Variants of a minibinder against a Xanthobacter head-tail adaptor protein

The target is a head-tail adaptor protein from Xanthobacter, possibly a single domain of it. Its site consists of strands and neighboring loops, with exposed backbone, hydrophobic side chains and several charged residues.

Target sequence: MSAIAALRQRLTHQTCVDLADGAGGTSHAFLSVEQMWGAVETVATEFGVSEERPRAAHGVRITVRAPHTIAPGDRLLLGARVFQVEAVTDADGRGRFSRCHCREEQP

Starting binder, 93 residues: DSFRFKRNGNTYSIEVKGDTVTVTLIDKNGNKTVLGTMSKKEFKKAARKGRFEGLKWPVSPSHRRRREFIFVAAAVHMFGDLSSAQERALRAN

Structure prediction before any mutation:
Amino acid sequence: MSAIAALRQRLTHQTCVDLADGAGGTSHAFLSVEQMWGAVETVATEFGVSEERPRAAHGVRITVRAPHTIAPGDRLLLGARVFQVEAVTDADGRGRFSRCHCREEQP
Amino acid sequence: DSFRFKRNGNTYSIEVKGDTVTVTLIDKNGNKTVLGTMSKKEFKKAARKGRFEGLKWPVSPSHRRRREFIFVAAAVHMFGDLSSAQERALRAN
């Protein structure tokens, strides 16, 4: 299985949490939950398909081994690179690997 | 102070008032169910074990364990360094 050989990048999973301080509503924070090995692939995206300036973010597909608790709204970090998780799907049809559909945030 | 996260449309709330920690589940319809109430010491002890057996979990064992990982991380955030418990929770086996 070549997927294991491809899982060579060390990722940090952060989950989105809401903190209530009792003074005035909630704030969002990201809590580091675990680290894992993964494969990060850039999804080819054509920018400038309209007259308006395209967004600076681009699509990234990240494969990780199950089990994990990654959910939409979470993020994955690879060093300074930040990936916002938009969807998580079954990568192998057997629940051994997950594919995280992400958008990479620009600094 | 409270700590909330959402999984599968359910919101888990961990609220600390004085020495008491209350864990509440808010389902997709907004219904609140108290999963359990314990002291700070009891919550820290559960976090060190990585298991929250005293709570009335409404989900399968596999989903329970995935929430427990987040509860351990929450305990570290709220109560300081629980490094041995965090290290066990971060082991990906």

All structures and changes in binding described here come from computational prediction, and none is measured experimentally.

In the starting design, the binder's first strand pairs with the target through backbone hydrogen bonds, from Ser2 to target Ala20 and from Arg4 to target Asp18. Its second helix lies against target Leu31, His68 and Thr69, and its third reaches target Glu34. Each mutant is made from the running best, initially the starting design, and compared with it. Edited residues always belong to the binder.

(1) The first mutant has lysine in place of Phe69, a residue of the second helix that only grazes target Val33 and Glu34. Predicted affinity increases greatly, and the edit is carried forward. Lys69 lies against target Glu34 and forms a salt bridge with it, so a positive charge probably suits this acidic neighbor better than an aromatic ring does. Elsewhere, binder Leu90 gains contact with target Ser32 and a backbone hydrogen bond with target Gln35, while binder Arg66 loses its hydrogen bond to the backbone of target His68.

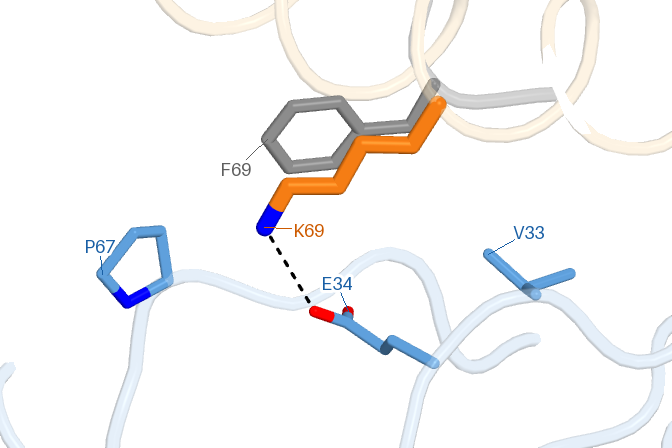
Lysine (orange) in place of Phe69 (gray), with target Val33, Glu34 and Pro67 in blue. These views use one predicted model apiece and draw its polar contacts as dashes; the text goes by what most predictions agree on, which may be fewer bonds.

(2) Two edits fall in the first strand: serine in place of Asp1 and tryptophan in place of Phe5. Asp1 has marginal contact with target Ala20 and Asp21, as Phe5 does with target Cys16 and Val17. The mutant is a better predicted binder and becomes the running best. Trp5 rests on target Thr15 and Val17 and hydrogen-bonds to Thr15, Ser1 brushes target Ala20, and binder His77 gains contact with target Leu19. The larger ring may help, as may removing a negative charge near target Asp21, but the two effects are not separated.

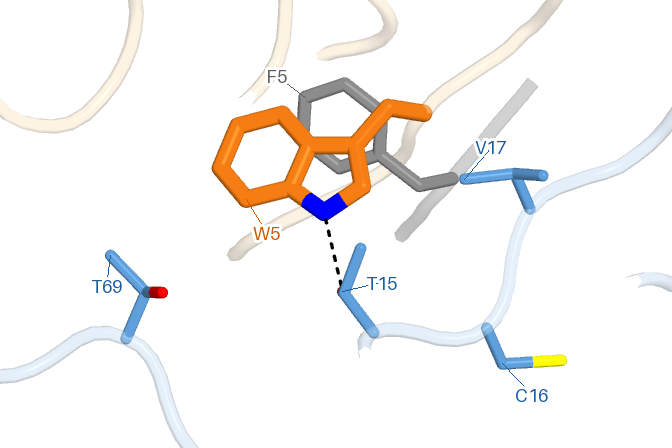
Tryptophan in place of Phe5, with target Thr15, Cys16, Val17 and Thr69.

(3) This mutant carries alanine in place of Arg4, whose backbone pairs with that of target Asp18. It is expected to be a weaker binder and is set aside. Ala4 keeps the same backbone hydrogen bond, so the contacts do not explain the decrease.

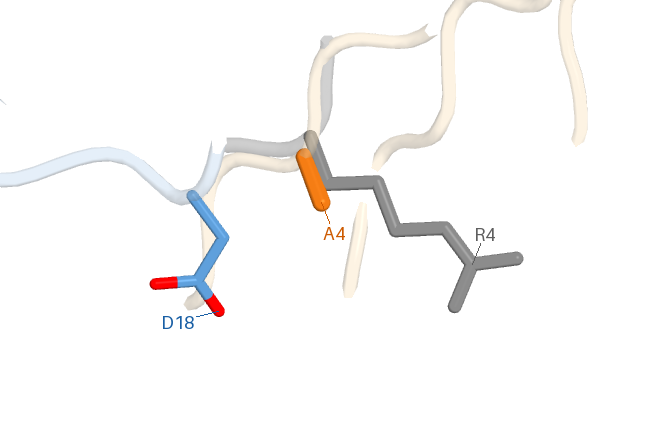
Alanine in place of Arg4, beside target Asp18.

(4) Leucine is put in place of Lys69, the salt-bridge partner of target Glu34. Predicted affinity decreases sharply, and lysine stays. Leu69 still touches the glutamate but cannot pair with its charge, which suggests that nonpolar contact alone is insufficient here.

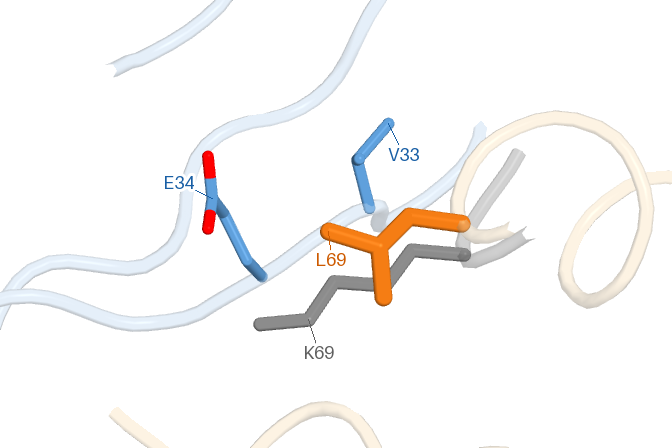
Leucine in place of Lys69, with target Val33 and Glu34.

(5) The edit is glutamate in place of Arg7, in the first strand. The arginine hydrogen-bonds to target Thr15 and the backbone of target Thr69, lies against target Ala71 and forms a salt bridge with target Asp74. The result is a far poorer predicted binder, which is not kept. Glu7 makes no lasting target contact, and binder Trp5 loses its hold on target Thr15. Binder Arg66 leaves target Pro67 and bonds to target Thr15 and Thr69, the latter also touched by binder Arg65. Loss of the Arg7 network, perhaps with repulsion from target Asp74, is the likely cause.

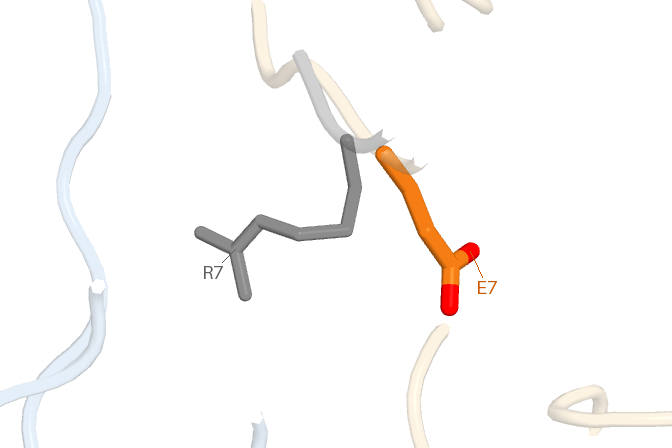
Glutamate in place of Arg7, with the earlier binder superimposed on the new pose and no target residue near enough to draw.

(6) Proline is introduced in place of Gly54, a loop residue without consistent target contact. Predicted affinity is essentially unchanged, and the running best stands. Pro54 also stays clear of the target, and the loop appears to tolerate a stiffer backbone.

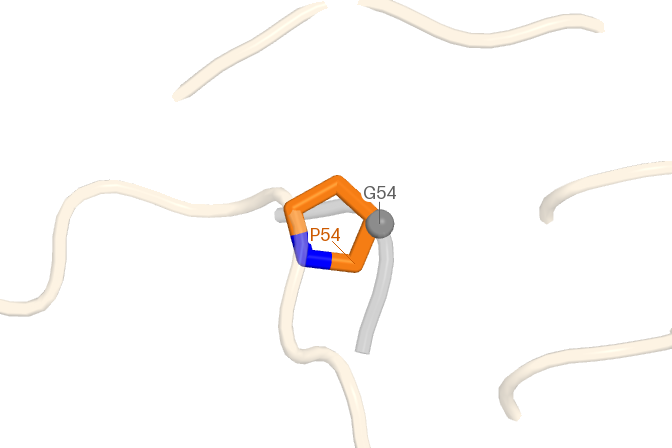
Proline in place of Gly54, with no target residue nearby.

(7) This mutant combines serine in place of Lys69 with valine in place of Ile70. The lysine pairs with target Glu34, and the isoleucine sits against target Thr15 and Val33. A much weaker binder is expected, and neither edit is retained. Ser69 only skims target Val33, while Val70 keeps that contact but no longer reaches target Thr15. Given mutant 4, the missing salt bridge could account for the decrease, although the smaller valine may contribute.

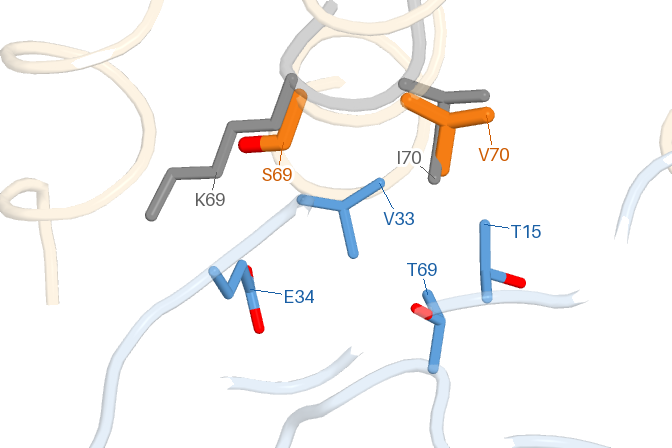
Serine in place of Lys69 and valine in place of Ile70, with target Thr15, Val33, Glu34 and Thr69.

(8) At the binder's amino terminus, proline stands in place of Ser1, which lightly touches target Ala20. The mutant is a comparable predicted binder, so serine remains. Pro1 has only glancing contact with target Ala20 and Asp21, consistent with a peripheral position.

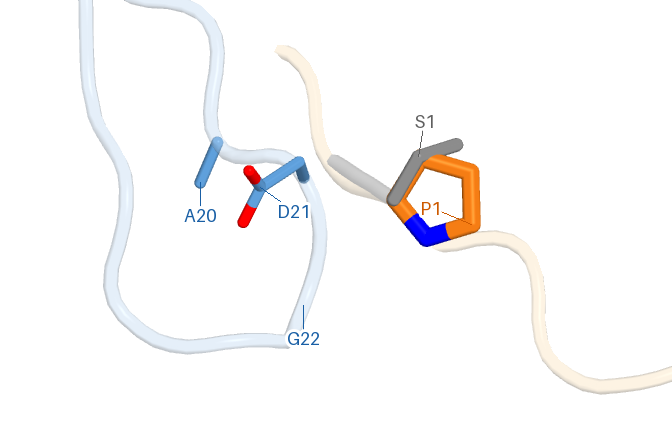
Proline in place of Ser1, with target Ala20, Asp21 and Gly22.

(9) Isoleucine is put in place of Phe3, whose ring covers a hydrophobic patch formed by target Val17, Leu19 and Leu31. Predicted affinity increases, making this mutant the running best. Ile3 retains target Val17 and Leu19 but gives up Leu31, so added contact does not explain the gain. A compact, beta-branched side chain may fit more easily and favor the strand conformation that pairs with the target.

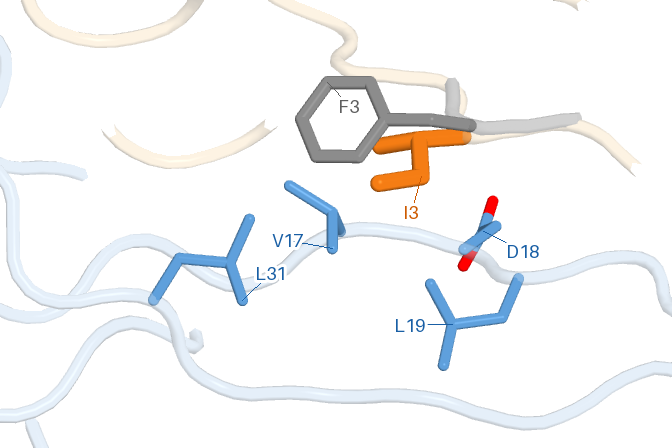
Isoleucine in place of Phe3, with target Val17, Asp18, Leu19 and Leu31.

(10) The edit is asparagine in place of Ser1, which in the running best grazes target Ala20 and Asp21. Predicted affinity holds level, and the edit is not adopted. Asn1 settles against target Asp21, but this closer contact seems to add little.

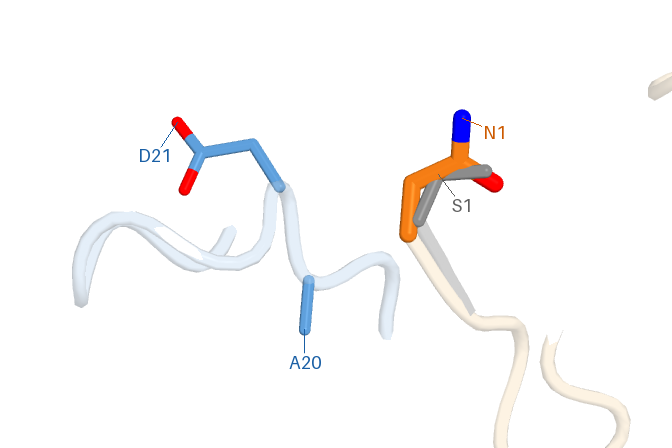
Asparagine in place of Ser1, with target Ala20 and Asp21.

(11) This mutant has valine in place of Ile3, which rests on target Val17 and Leu19. It is expected to bind about as well, and isoleucine is kept. Val3 reaches the same two residues, suggesting that the smaller beta-branched side chain is enough for this patch.

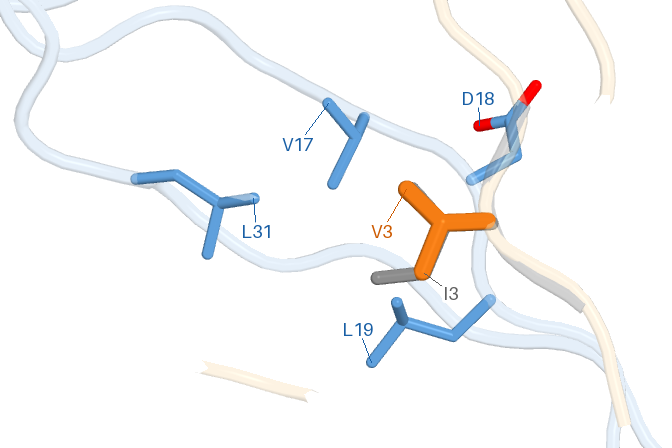
Valine in place of Ile3, with target Val17, Asp18, Leu19 and Leu31.

(12) Isoleucine in place of Arg7 accompanies asparagine in place of Lys69. The arginine engages target Thr15, Thr69, Ala71 and Asp74, and the lysine engages target Glu34. There is a large decrease in predicted affinity, and both edits are dropped. Ile7 touches only target Thr69, and Asn69 hydrogen-bonds to the backbone of target Val33. Among other shifts, binder Trp5 and Leu90 lose their hydrogen bonds to the target, while binder Arg66 forms a salt bridge with target Glu34. That new pair apparently cannot make up for the two lost salt bridges, though each edit's share is unknown.

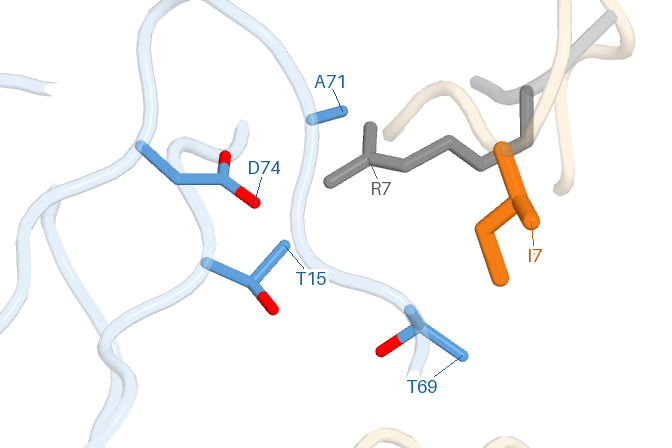
Isoleucine in place of Arg7, with target Thr15, Thr69, Ala71 and Asp74.

(13) Aspartate is introduced in place of Glu53, a loop residue with no persistent target contact. Predicted affinity is about the same, and glutamate stays. Asp53 likewise finds no partner, so shortening this side chain probably leaves the interface undisturbed.

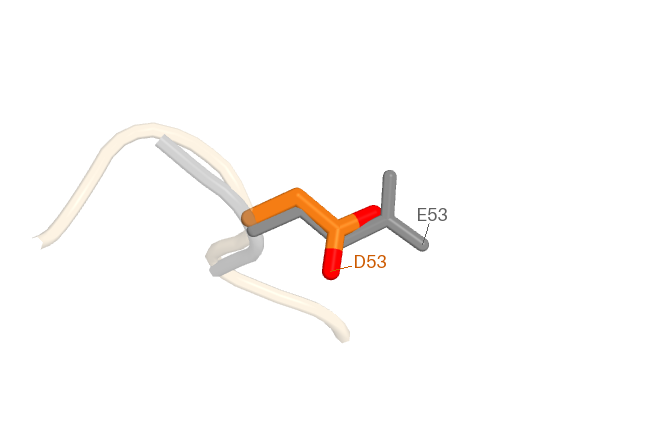
Aspartate in place of Glu53, with no target residue close enough to show.

(14) In the third helix, methionine stands in place of Arg91, which brushes target Arg10 and Gln35. The mutant is neither a better nor a poorer predicted binder and is not carried forward. Met91 makes the same faint contacts, implying that the charge here matters little, even near a target arginine.

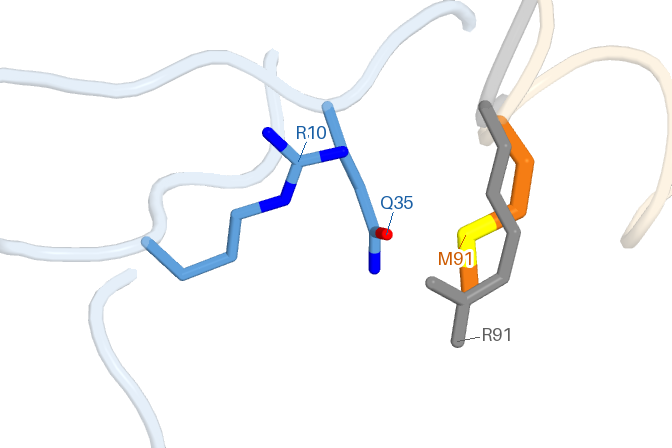
Methionine in place of Arg91, with target Arg10 and Gln35.

(15) The edits are methionine in place of Ile3 and phenylalanine in place of Trp5. Ile3 contacts target Val17 and Leu19, while Trp5 lies against target Thr15, Val17 and Thr69 and hydrogen-bonds to Thr15. Predicted affinity shows no clear change, and the running best stands. Met3 additionally reaches target Leu31, whereas Phe5 only skims target Cys16 and Val17. Target Thr69 gains a hydrogen bond from binder Arg7 and contact with binder Ile70. These gains may offset the loss of tryptophan, or tryptophan may matter less than its contacts suggest.

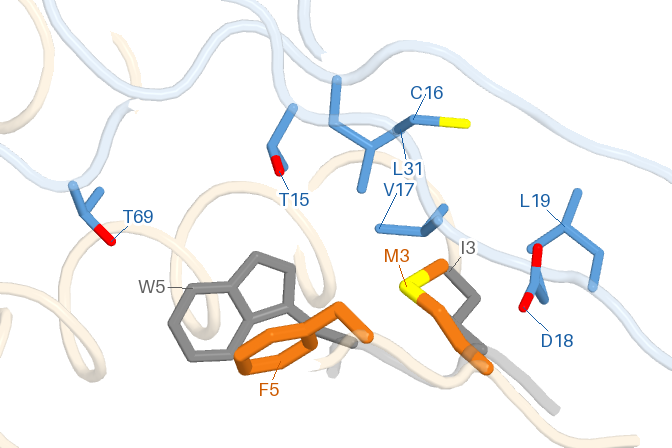
Methionine in place of Ile3 and phenylalanine in place of Trp5, with target Thr15 through Leu19, Leu31 and Thr69.

(16) Tryptophan is put in place of Ile3, which lies on target Val17 and Leu19. This mutant is expected to be a far weaker binder and is set aside. Trp3 touches both residues and target Leu31, as phenylalanine and methionine do, so the contacts alone do not explain the result. Its large, rigid ring system may be hard to accommodate beside the paired strands.

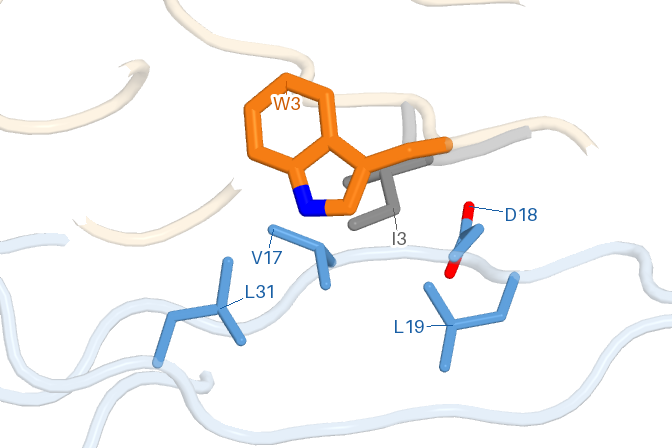
Tryptophan in place of Ile3, with target Val17, Asp18, Leu19 and Leu31.

(17) This mutant has aspartate in place of Arg4, the backbone partner of target Asp18, and isoleucine in place of Ala73, which meets target Leu31 from the second helix. Predicted affinity decreases steeply, and neither edit is kept. Asp4 preserves the backbone bond, and Ile73 touches target Leu31 and Val33. However, binder Arg66 loses contact with target His68, and binder Leu90 loses both its contact with target Glu34 and its backbone bond to target Gln35. Repulsion between the aspartates, displacement of the helices by the bulkier isoleucine, or both could be responsible.

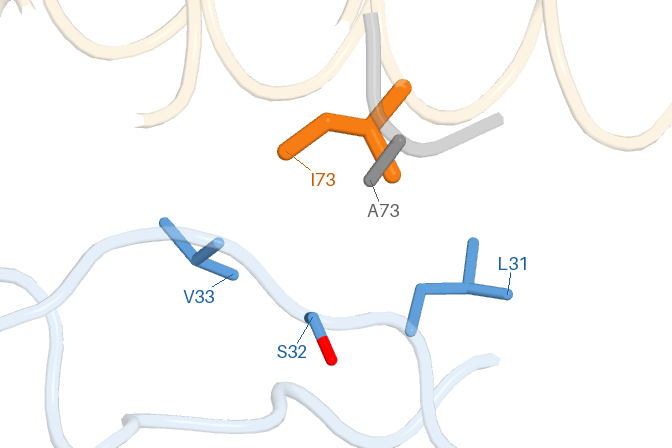
Isoleucine in place of Ala73, with target Leu31, Ser32 and Val33.

(18) The edit is glycine in place of Arg4, which hydrogen-bonds through its backbone to target Asp18. The mutant is a similar predicted binder, and arginine remains. Gly4 keeps the bond, suggesting that the arginine side chain is dispensable. Why alanine fares worse than glycine is not apparent from the contacts.

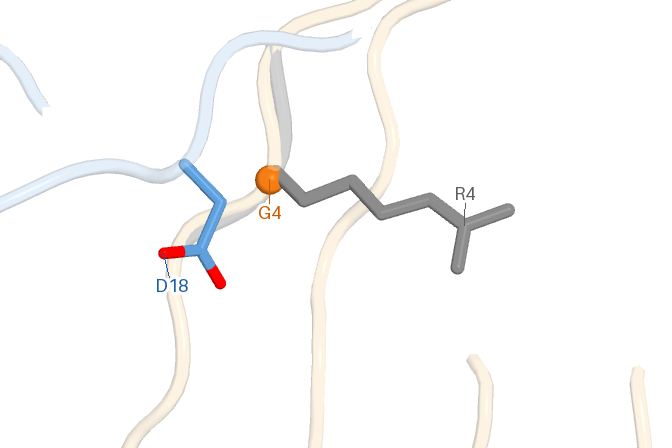
Glycine in place of Arg4, beside target Asp18.

(19) Histidine is introduced in place of Lys69, which lies along target Glu34 and pairs with its charge. The mutant is a poorer predicted binder, so lysine is retained. His69 hydrogen-bonds to target Glu34, as binder Asn93 now does. A largely uncharged hydrogen-bond donor probably replaces the salt bridge only in part, which would fit a smaller loss than with leucine.

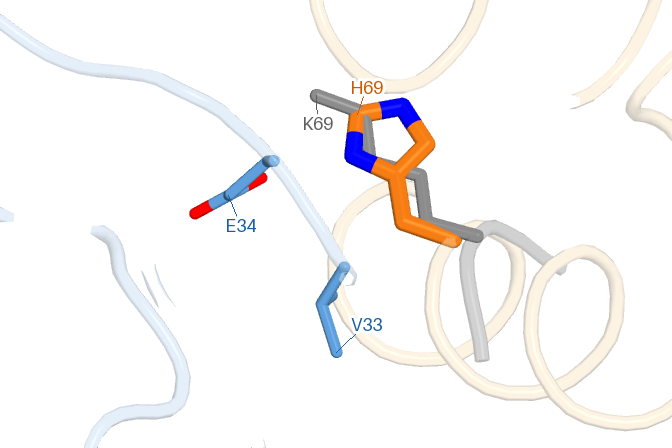
Histidine in place of Lys69, with target Val33 and Glu34.

The best design overall is mutant 9, a far better predicted binder than the start, with a confidently modelled interface. It carries serine in place of Asp1, isoleucine in place of Phe3, tryptophan in place of Phe5 and lysine in place of Phe69.

Final binder: SSIRWKRNGNTYSIEVKGDTVTVTLIDKNGNKTVLGTMSKKEFKKAARKGRFEGLKWPVSPSHRRRREKIFVAAAVHMFGDLSSAQERALRAN

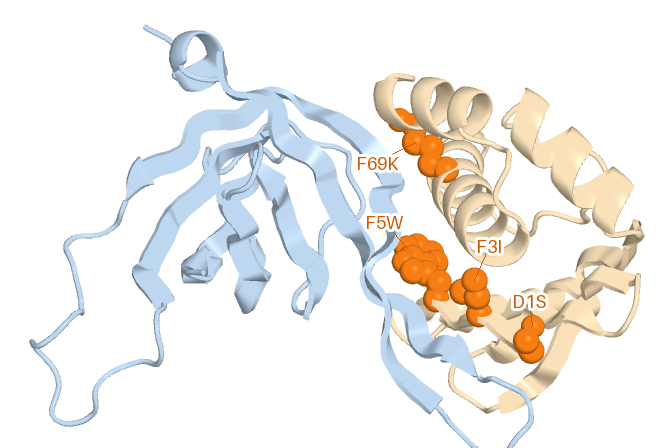
The final complex, with the target in pale blue, the binder in pale orange and side chains that differ from the start as orange spheres.

The predictions favor a binder that pairs its first strand with the backbone of target Asp18 and Ala20 and presents two long, positively charged side chains: Arg7 toward target Asp74, Thr15 and Thr69, and Lys69 toward target Glu34. Every mutant that gives up either is a poorer predicted binder. At binder position 3, they favor a compact hydrophobic residue, isoleucine or valine, over target Val17 and Leu19. Tryptophan at binder position 5 fits against target Thr15, although its separate benefit is unproven.

The binder's helices complete the modelled interface, with Arg66 on the target loop from Pro67 to Thr69, Ile70 on target Thr15 and Val33, Ala73 and His77 on target Leu31, and Leu90 along target Ser32 to Gln35. Binder positions 53, 54 and 91 tolerate the edits tried, and position 1 accepts serine, proline or asparagine. The predictions argue against glutamate at binder position 7, uncharged residues at 69, aromatic rings at 3, alanine at 4, and aspartate at 4 combined with isoleucine at 73.